# An antibody Fv against the bacterial molybdopterin synthase sulfur carrier subunit

Target sequence: MTRILYFGRVAEKLGTEGALELPAEGLTVREIRRRLADQDEVAADALIRSDVRASVDQVIAGEDALARPDQEIAFFSIFSGG

Starting Fv: VH: QVQLVQSGAEVKKPGSSVKVSCKASGYNFIVSPTHWVRQAPGQGLEWIGYIMAIANHIEYNQKFKDKATITADESTNTAYMELSSLRSEDTAVYYCARFKYSSAYWGQGTLVTVSS VL: DIQMTQSPSTLSASVGDRVTITCSASSSVVWLHWYQQKPGKAPKLLIYTISNLASGVPARFSGSGSGTEFTLTISSLQPDDFATYYCHQDSALPWTFGQGTKVEVK

Structure prediction before any mutation:
Amino acid sequence: MTRILYFGRVAEKLGTEGALELPAEGLTVREIRRRLADQDEVAADALIRSDVRASVDQVIAGEDALARPDQEIAFFSIFSGG
Amino acid sequence: QVQLVQSGAEVKKPGSSVKVSCKASGYNFIVSPTHWVRQAPGQGLEWIGYIMAIANHIEYNQKFKDKATITADESTNTAYMELSSLRSEDTAVYYCARFKYSSAYWGQGTLVTVSS
Amino acid sequence: DIQMTQSPSTLSASVGDRVTITCSASSSVVWLHWYQQKPGKAPKLLIYTISNLASGVPARFSGSGSGTEFTLTISSLQPDDFATYYCHQDSALPWTFGQGTKVEVK
Repeated sequence: MTRILYFGRVAEKLGTEGALELPAEGLTVREIRRRLADQDEVAADALIRSDVRASVDQVIAGEDALARPDQEIAFFSIFSGG
Repeated sequence: QVQLVQSGAEVKKPGSSVKVSCKASGYNFIVSPTHWVRQAPGQGLEWIGYIMAIANHIEYNQKFKDKATITADESTNTAYMELSSLRSEDTAVYYCARFKYSSAYWGQGTLVTVSS
Repeated sequence: DIQMTQSPSTLSASVGDRVTITCSASSSVVWLHWYQQKPGKAPKLLIYTISNLASGVPARFSGSGSGTEFTLTISSLQPDDFATYYCHQDSALPWTFGQGTKVEVK
């Protein structure tokens, strides 16, 4: 199981951590988001939003960025009121 | 290179407050949680909390929830921790830190001394 | 809160000794780290996630354990290793540290 960190409004709904089993070669941020969202309706509502961004190893990551089990993976809402 | 540079030592009277700064450089401050850890003289390490600036997300150790207020200024890459209603038991070195999967970076520490 | 208890609190040792420090958690942890601290200095990461050496840490340091019981081992103590050692969990908030183990000259 790979540790997933949550911050902001995502954390308010899901707590500060989640988990997902990732293959050694990794998955894209898009696929990770989709699999986490598939865990239940609360996760889907929290993660499938335009203001929810991702980071890999504390660097902002786009949807096609690859993330591996040995990296820090986070999802967070951006605080801009937008 | 990653650096966290803290404000200087403070001597304070009981009942007052203090604000410690932690200026970060060499990494993306706003997407990296900044943690605060204290160490009382001759004692171990205690985690106080963290801020993840881009999400305006702050977590506190319940022990320090009414003592510490953690903030950040994204324009200056600086985290702050304010300690209120100071007591002699609050005398400690206060560290800011960045923790990453395989590495840890600490500020030099700020000694806060509370005495009459 | 997950309490981390180290043993021993103080350890007297000589250069060349094998040193073992244990860390016991009040509930299961996965993300367990070890730090070294010398007087007047910030802690330095030695071992991350139980058994992985941090960059620049000598091979004489090793970590092991799982669940609630963890061990830091120094295979042959060197003069630079007289310091205080802390275990640290970041599996659950609040993050907690062990109380420390001071390794001092015999």

All structures and binding effects described here are inferred by computation, not observed in experiments.

## The contacts at Thr16 and Phe79

When L:Leu93 to Asp is introduced into the starting design, our parent, predicted binding is essentially unchanged. (H: and L: mark the antibody's heavy and light chains, each numbered sequentially; unprefixed residues are the target's.) The leucine rests against Thr16, whereas the aspartate finds no lasting partner. That contact seems dispensable, but the parent stays.

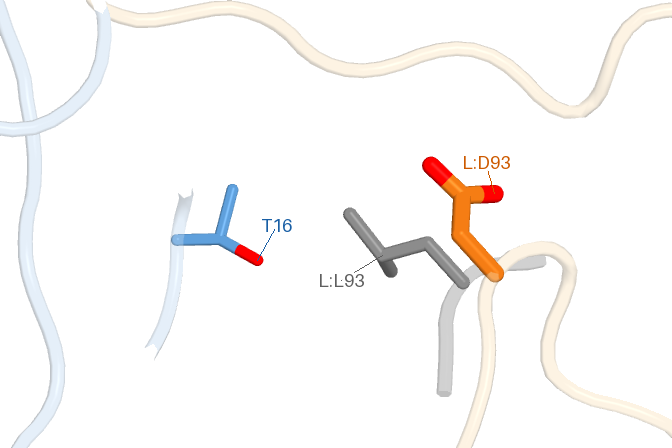
L:Leu93 to Asp beside Thr16, with the old side chain gray, the new one orange and target residues blue. Here and below, any dashes link polar atoms that lie close in one sampled model; the text counts only contacts that most of the models share.

For H:Asn56 to Val, the takeaway is that modelled binding holds steady. Both side chains lie against Phe79, so the asparagine's polar amide appears unnecessary. Asparagine is retained.

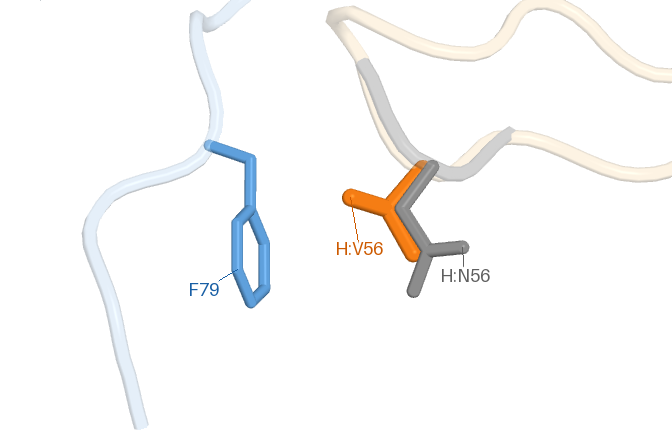
H:Asn56 to Val beside Phe79.

## The Phe7 patch and the Gln58 loop

The variant combining H:Met52 to Leu and H:Ile54 to His has far lower predicted affinity than the parent. The methionine touches Phe7 and Phe76, while the isoleucine meets Phe76 and Ile78 and makes a main-chain hydrogen bond with the Phe79 backbone. The variant cannot be placed reliably on the target. Branching at 52 or polarity at 54 could disturb this hydrophobic cluster, but the pair does not tell us which.

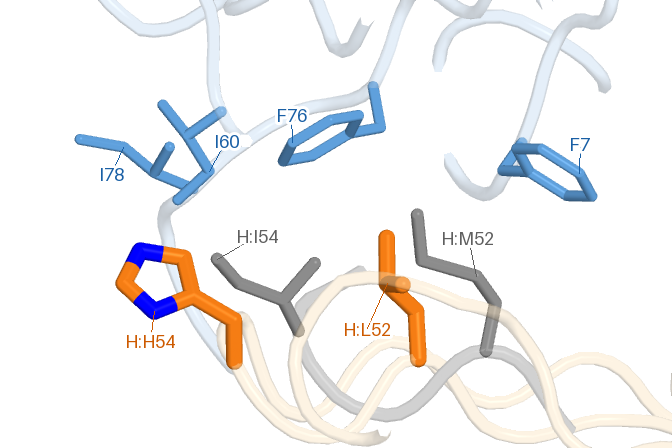
H:Met52 to Leu and H:Ile54 to His, with Phe7, Ile60, Phe76 and Ile78.

With H:Met52 to Trp, the binder is predicted to grip far worse. No dependable model of the complex emerges. A flexible methionine can mould itself to Phe7 and Phe76, where a broad, rigid indole probably lacks room.

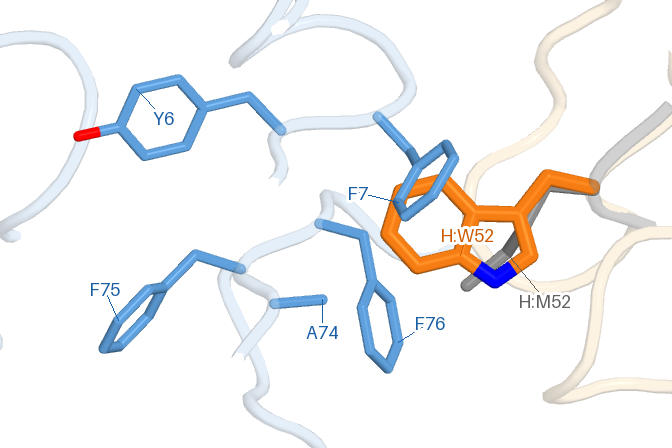
H:Met52 to Trp laid onto the parent's pose, with target residues including Phe7 and Phe76.

Introducing H:His57 to Leu greatly weakens computed binding. The histidine contacts Phe7 and Gly8 and hydrogen-bonds to the Gly8 backbone. The variant's placement is uncertain, but a leucine side chain cannot make that bond, which may explain the loss.

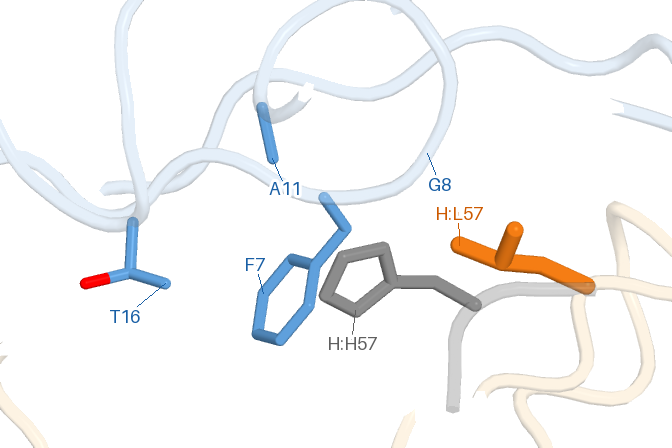
H:His57 to Leu, with Phe7, Gly8, Ala11 and Thr16.

The verdict on H:Ser32 to Asp is that predicted binding deteriorates sharply. The serine sits against Gln58 and hydrogen-bonds to it; with aspartate, no clear binding mode is found. A larger, charged group presumably fits badly where a small hydroxyl serves.

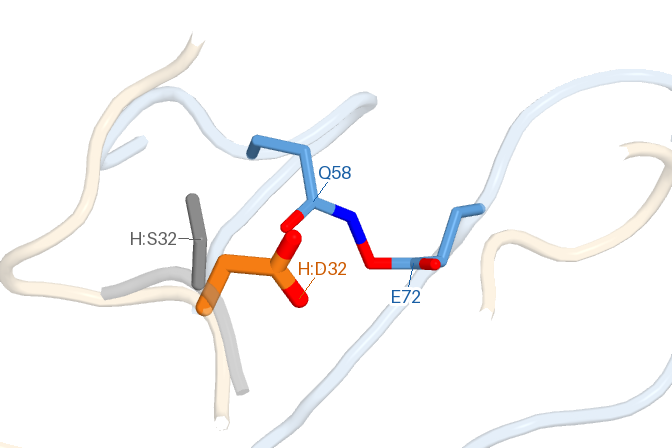
H:Ser32 to Asp, with Gln58 and Glu72.

Seemingly, the H:Ala55 to His variant has much lower modelled affinity than the parent. The alanine's methyl lies against Phe7, and the variant has no trustworthy docked position. I suspect there is too little space for a ring.

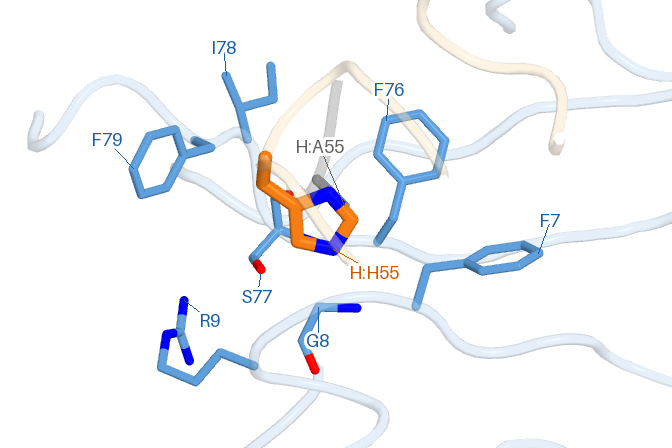
H:Ala55 to His laid onto the parent's pose, with target residues including Phe7, Gly8 and Phe76.

With H:Val31 to Asn, the expected grip is far poorer. Valine makes a hydrocarbon contact with Ile60, for which a polar amide of similar size is probably a bad substitute. The variant's orientation on the target is left unresolved.

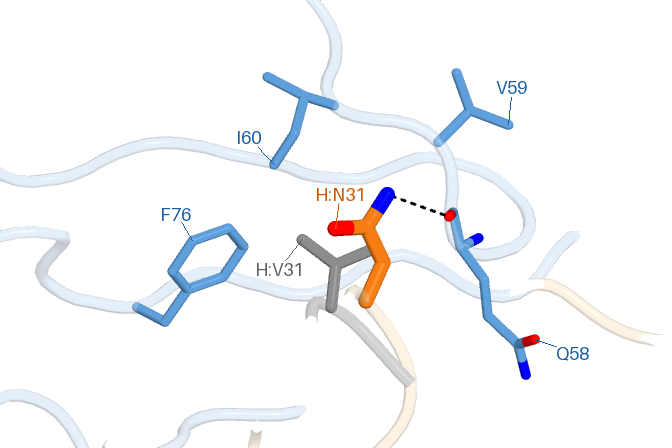
H:Val31 to Asn, with Gln58, Val59, Ile60 and Phe76.

When H:Pro33 to Ile enters the parent, predicted binding is severely weakened. The proline leans on Phe7, and the variant yields no convincing complex. Since isoleucine is also nonpolar, what matters may be proline's compact ring or its restraint on the backbone.

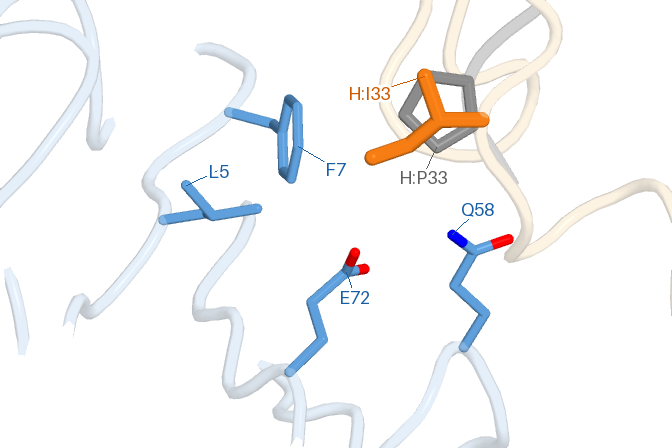
H:Pro33 to Ile, with Leu5, Phe7, Gln58 and Glu72.

For H:Val31 to Trp together with H:Met52 to Val, the upshot is a steep fall in computed binding. These replacements add bulk at the Ile60 contact and shorten the reach toward Phe7 and Phe76. Either could be responsible, and the model is too uncertain to show new contacts. The parent is still the starting design.

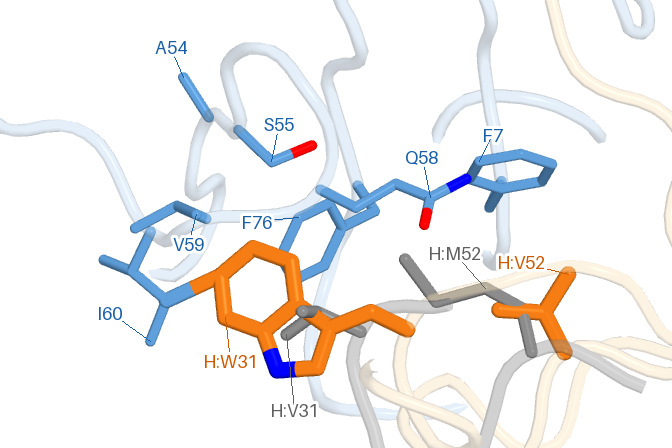
H:Val31 to Trp and H:Met52 to Val, with target residues including Phe7, Ile60 and Phe76.

## Around Phe7, Phe79 and Asp70

The H:Tyr50 to Trp variant appears to match the parent in predicted affinity. Tryptophan keeps the Phe7 contact and also reaches Thr16. Meanwhile L:Leu93 loses Thr16, and L:Trp31 gains a hydrogen bond to Glu17. A larger aromatic seems to fit without net benefit, so tyrosine stays.

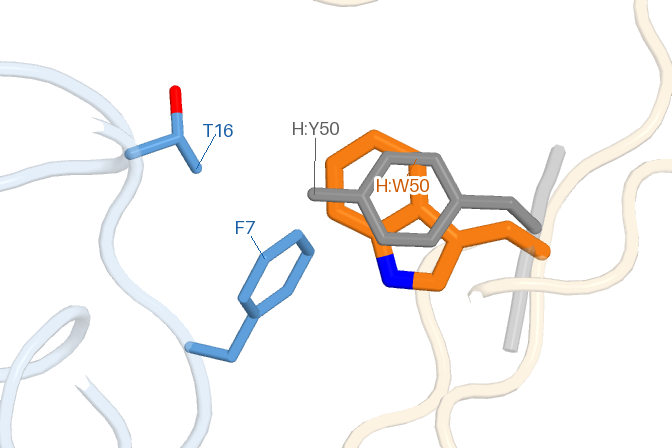
H:Tyr50 to Trp, with Phe7 and Thr16.

With H:Asn56 to Gly and H:Tyr101 to His, the binder is predicted to grip better. Glycine gives up most of the Phe79 contact. Where tyrosine simply rests on Asp70, histidine hydrogen-bonds to the Asp70 backbone and touches both Asp70 and Glu72. An imidazole plausibly suits this acidic stretch, though glycine might also relax its own loop, and neither replacement is tested alone. Both pass into the new parent.

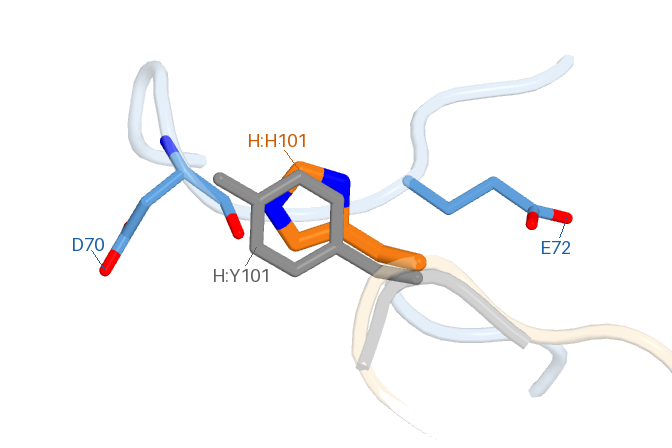
H:Tyr101 to His, with Asp70 and Glu72.

Introducing H:Tyr50 to Phe into this parent improves modelled binding. The ring still meets Phe7, while H:His101 stops packing against Asp70. The contacts do not explain the gain, though shedding a hydroxyl with no target partner might help. Phenylalanine is carried forward.

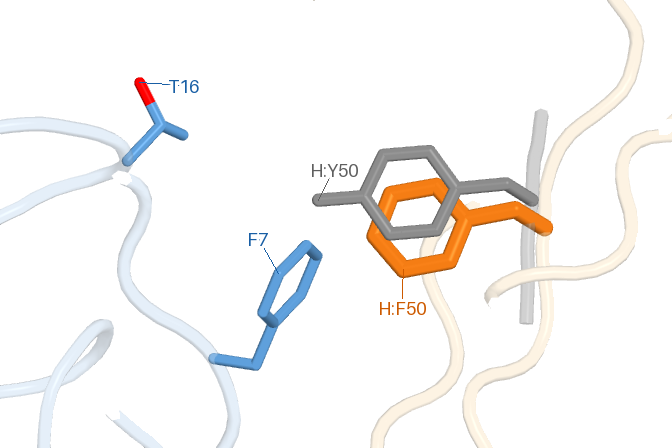
H:Tyr50 to Phe, with Phe7 and Thr16.

## The surroundings of Gln58

The takeaway for H:Ser32 to Thr is that predicted binding deteriorates. Threonine still touches Gln58 but loses the hydrogen bond, and H:Val31 loses the contact it makes with Gln58 in the parent. The extra methyl probably upsets a close fit, consistent with the larger loss for aspartate. Serine stays.

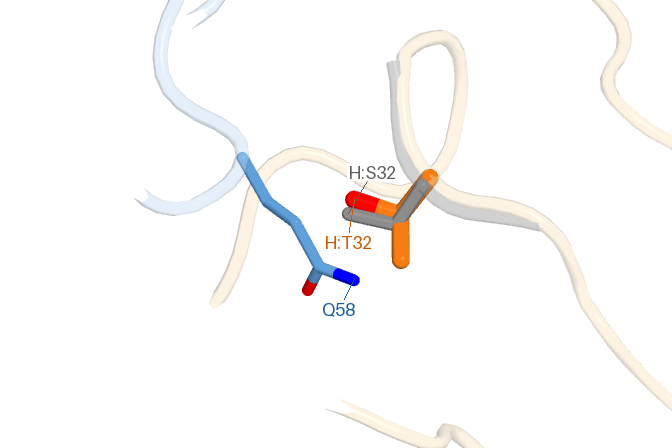
H:Ser32 to Thr beside Gln58.

Seemingly, the H:Asn28 to Asp variant has higher computed affinity than the parent. Either residue only grazes Gln58, so direct contacts offer no explanation. The added charge may act at longer range or on the loop's shape. This variant becomes the parent.

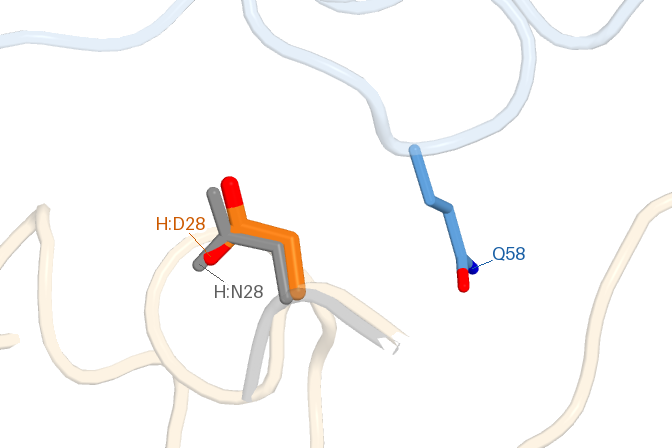
H:Asn28 to Asp near Gln58.

## The contacts at Arg3, Phe7 and Phe79

With L:Trp31 to Tyr, the predicted grip is about the same. In the parent, tryptophan lies against Arg3 and hydrogen-bonds to Glu17; tyrosine keeps only the Arg3 contact. An aromatic face beside the arginine appears sufficient. Tryptophan is retained.

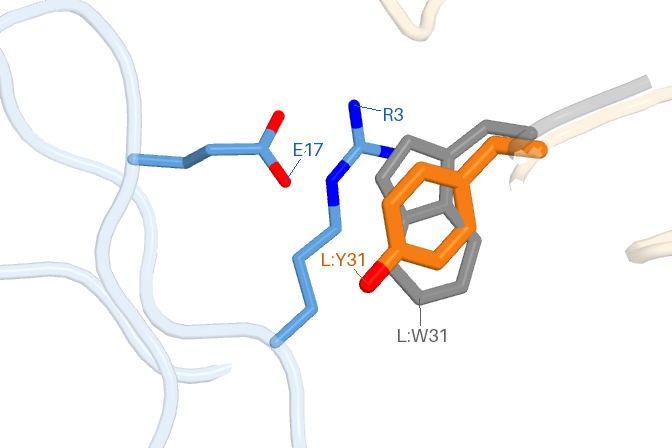
L:Trp31 to Tyr, with Arg3 and Glu17.

When H:Pro33 to Val and H:Gly56 to Val are introduced together, modelled binding is greatly weakened. H:Val33 still touches Phe7, but H:Val56 makes no stable target contact, and H:Ile54 loses its backbone hydrogen bond with Phe79. Valine at 56 was tolerated earlier and isoleucine at 33 was not, so I suspect the loss of proline. The parent has changed since then, however, and either replacement could contribute. Neither is kept.

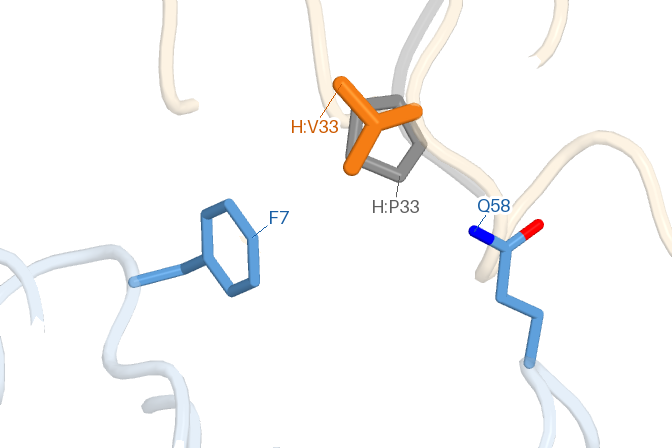
H:Pro33 to Val, with Phe7 and Gln58.

## What this target wants

The best design carries H:Asn28 to Asp, H:Tyr50 to Phe, H:Asn56 to Gly and H:Tyr101 to His. It is predicted to bind far better than the starting Fv, with a confidently modelled interface.

Final Fv: VH: QVQLVQSGAEVKKPGSSVKVSCKASGYDFIVSPTHWVRQAPGQGLEWIGFIMAIAGHIEYNQKFKDKATITADESTNTAYMELSSLRSEDTAVYYCARFKHSSAYWGQGTLVTVSS VL: DIQMTQSPSTLSASVGDRVTITCSASSSVVWLHWYQQKPGKAPKLLIYTISNLASGVPARFSGSGSGTEFTLTISSLQPDDFATYYCHQDSALPWTFGQGTKVEVK

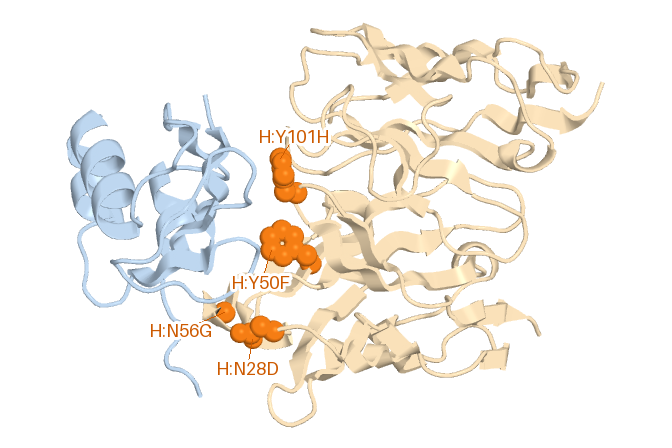
The final complex, with the target pale blue, the binder pale orange and side chains that differ from the start as orange spheres.

The predictions favor a closely fitted, largely nonpolar surface over Phe7, Ile60, Phe76 and Ile78. It comes from small H:Val31 and H:Ala55, compact H:Pro33, aromatic H:Phe50, flexible H:Met52 and aliphatic H:Ile54.

Around it, they favor precisely placed hydrogen bonds: H:His57 to the Gly8 backbone, the H:Ile54 backbone to Phe79, and little H:Ser32 to Gln58. Gln58 also bonds to H:Arg98 and the H:Phe99 backbone, and L:Asp90 forms a salt bridge with Arg3, although none of those three binder residues is varied.

At the edges, the models prefer H:Asp28 and the pairing of H:Gly56 with H:His101, which ends up against Glu72. L:93 tolerates losing its contact, and L:31 accepts either aromatic tried. The predictions argue against adding bulk at H:32, H:52 or H:55, making H:31 polar, replacing H:Pro33, or removing the hydrogen-bonding ring at H:57.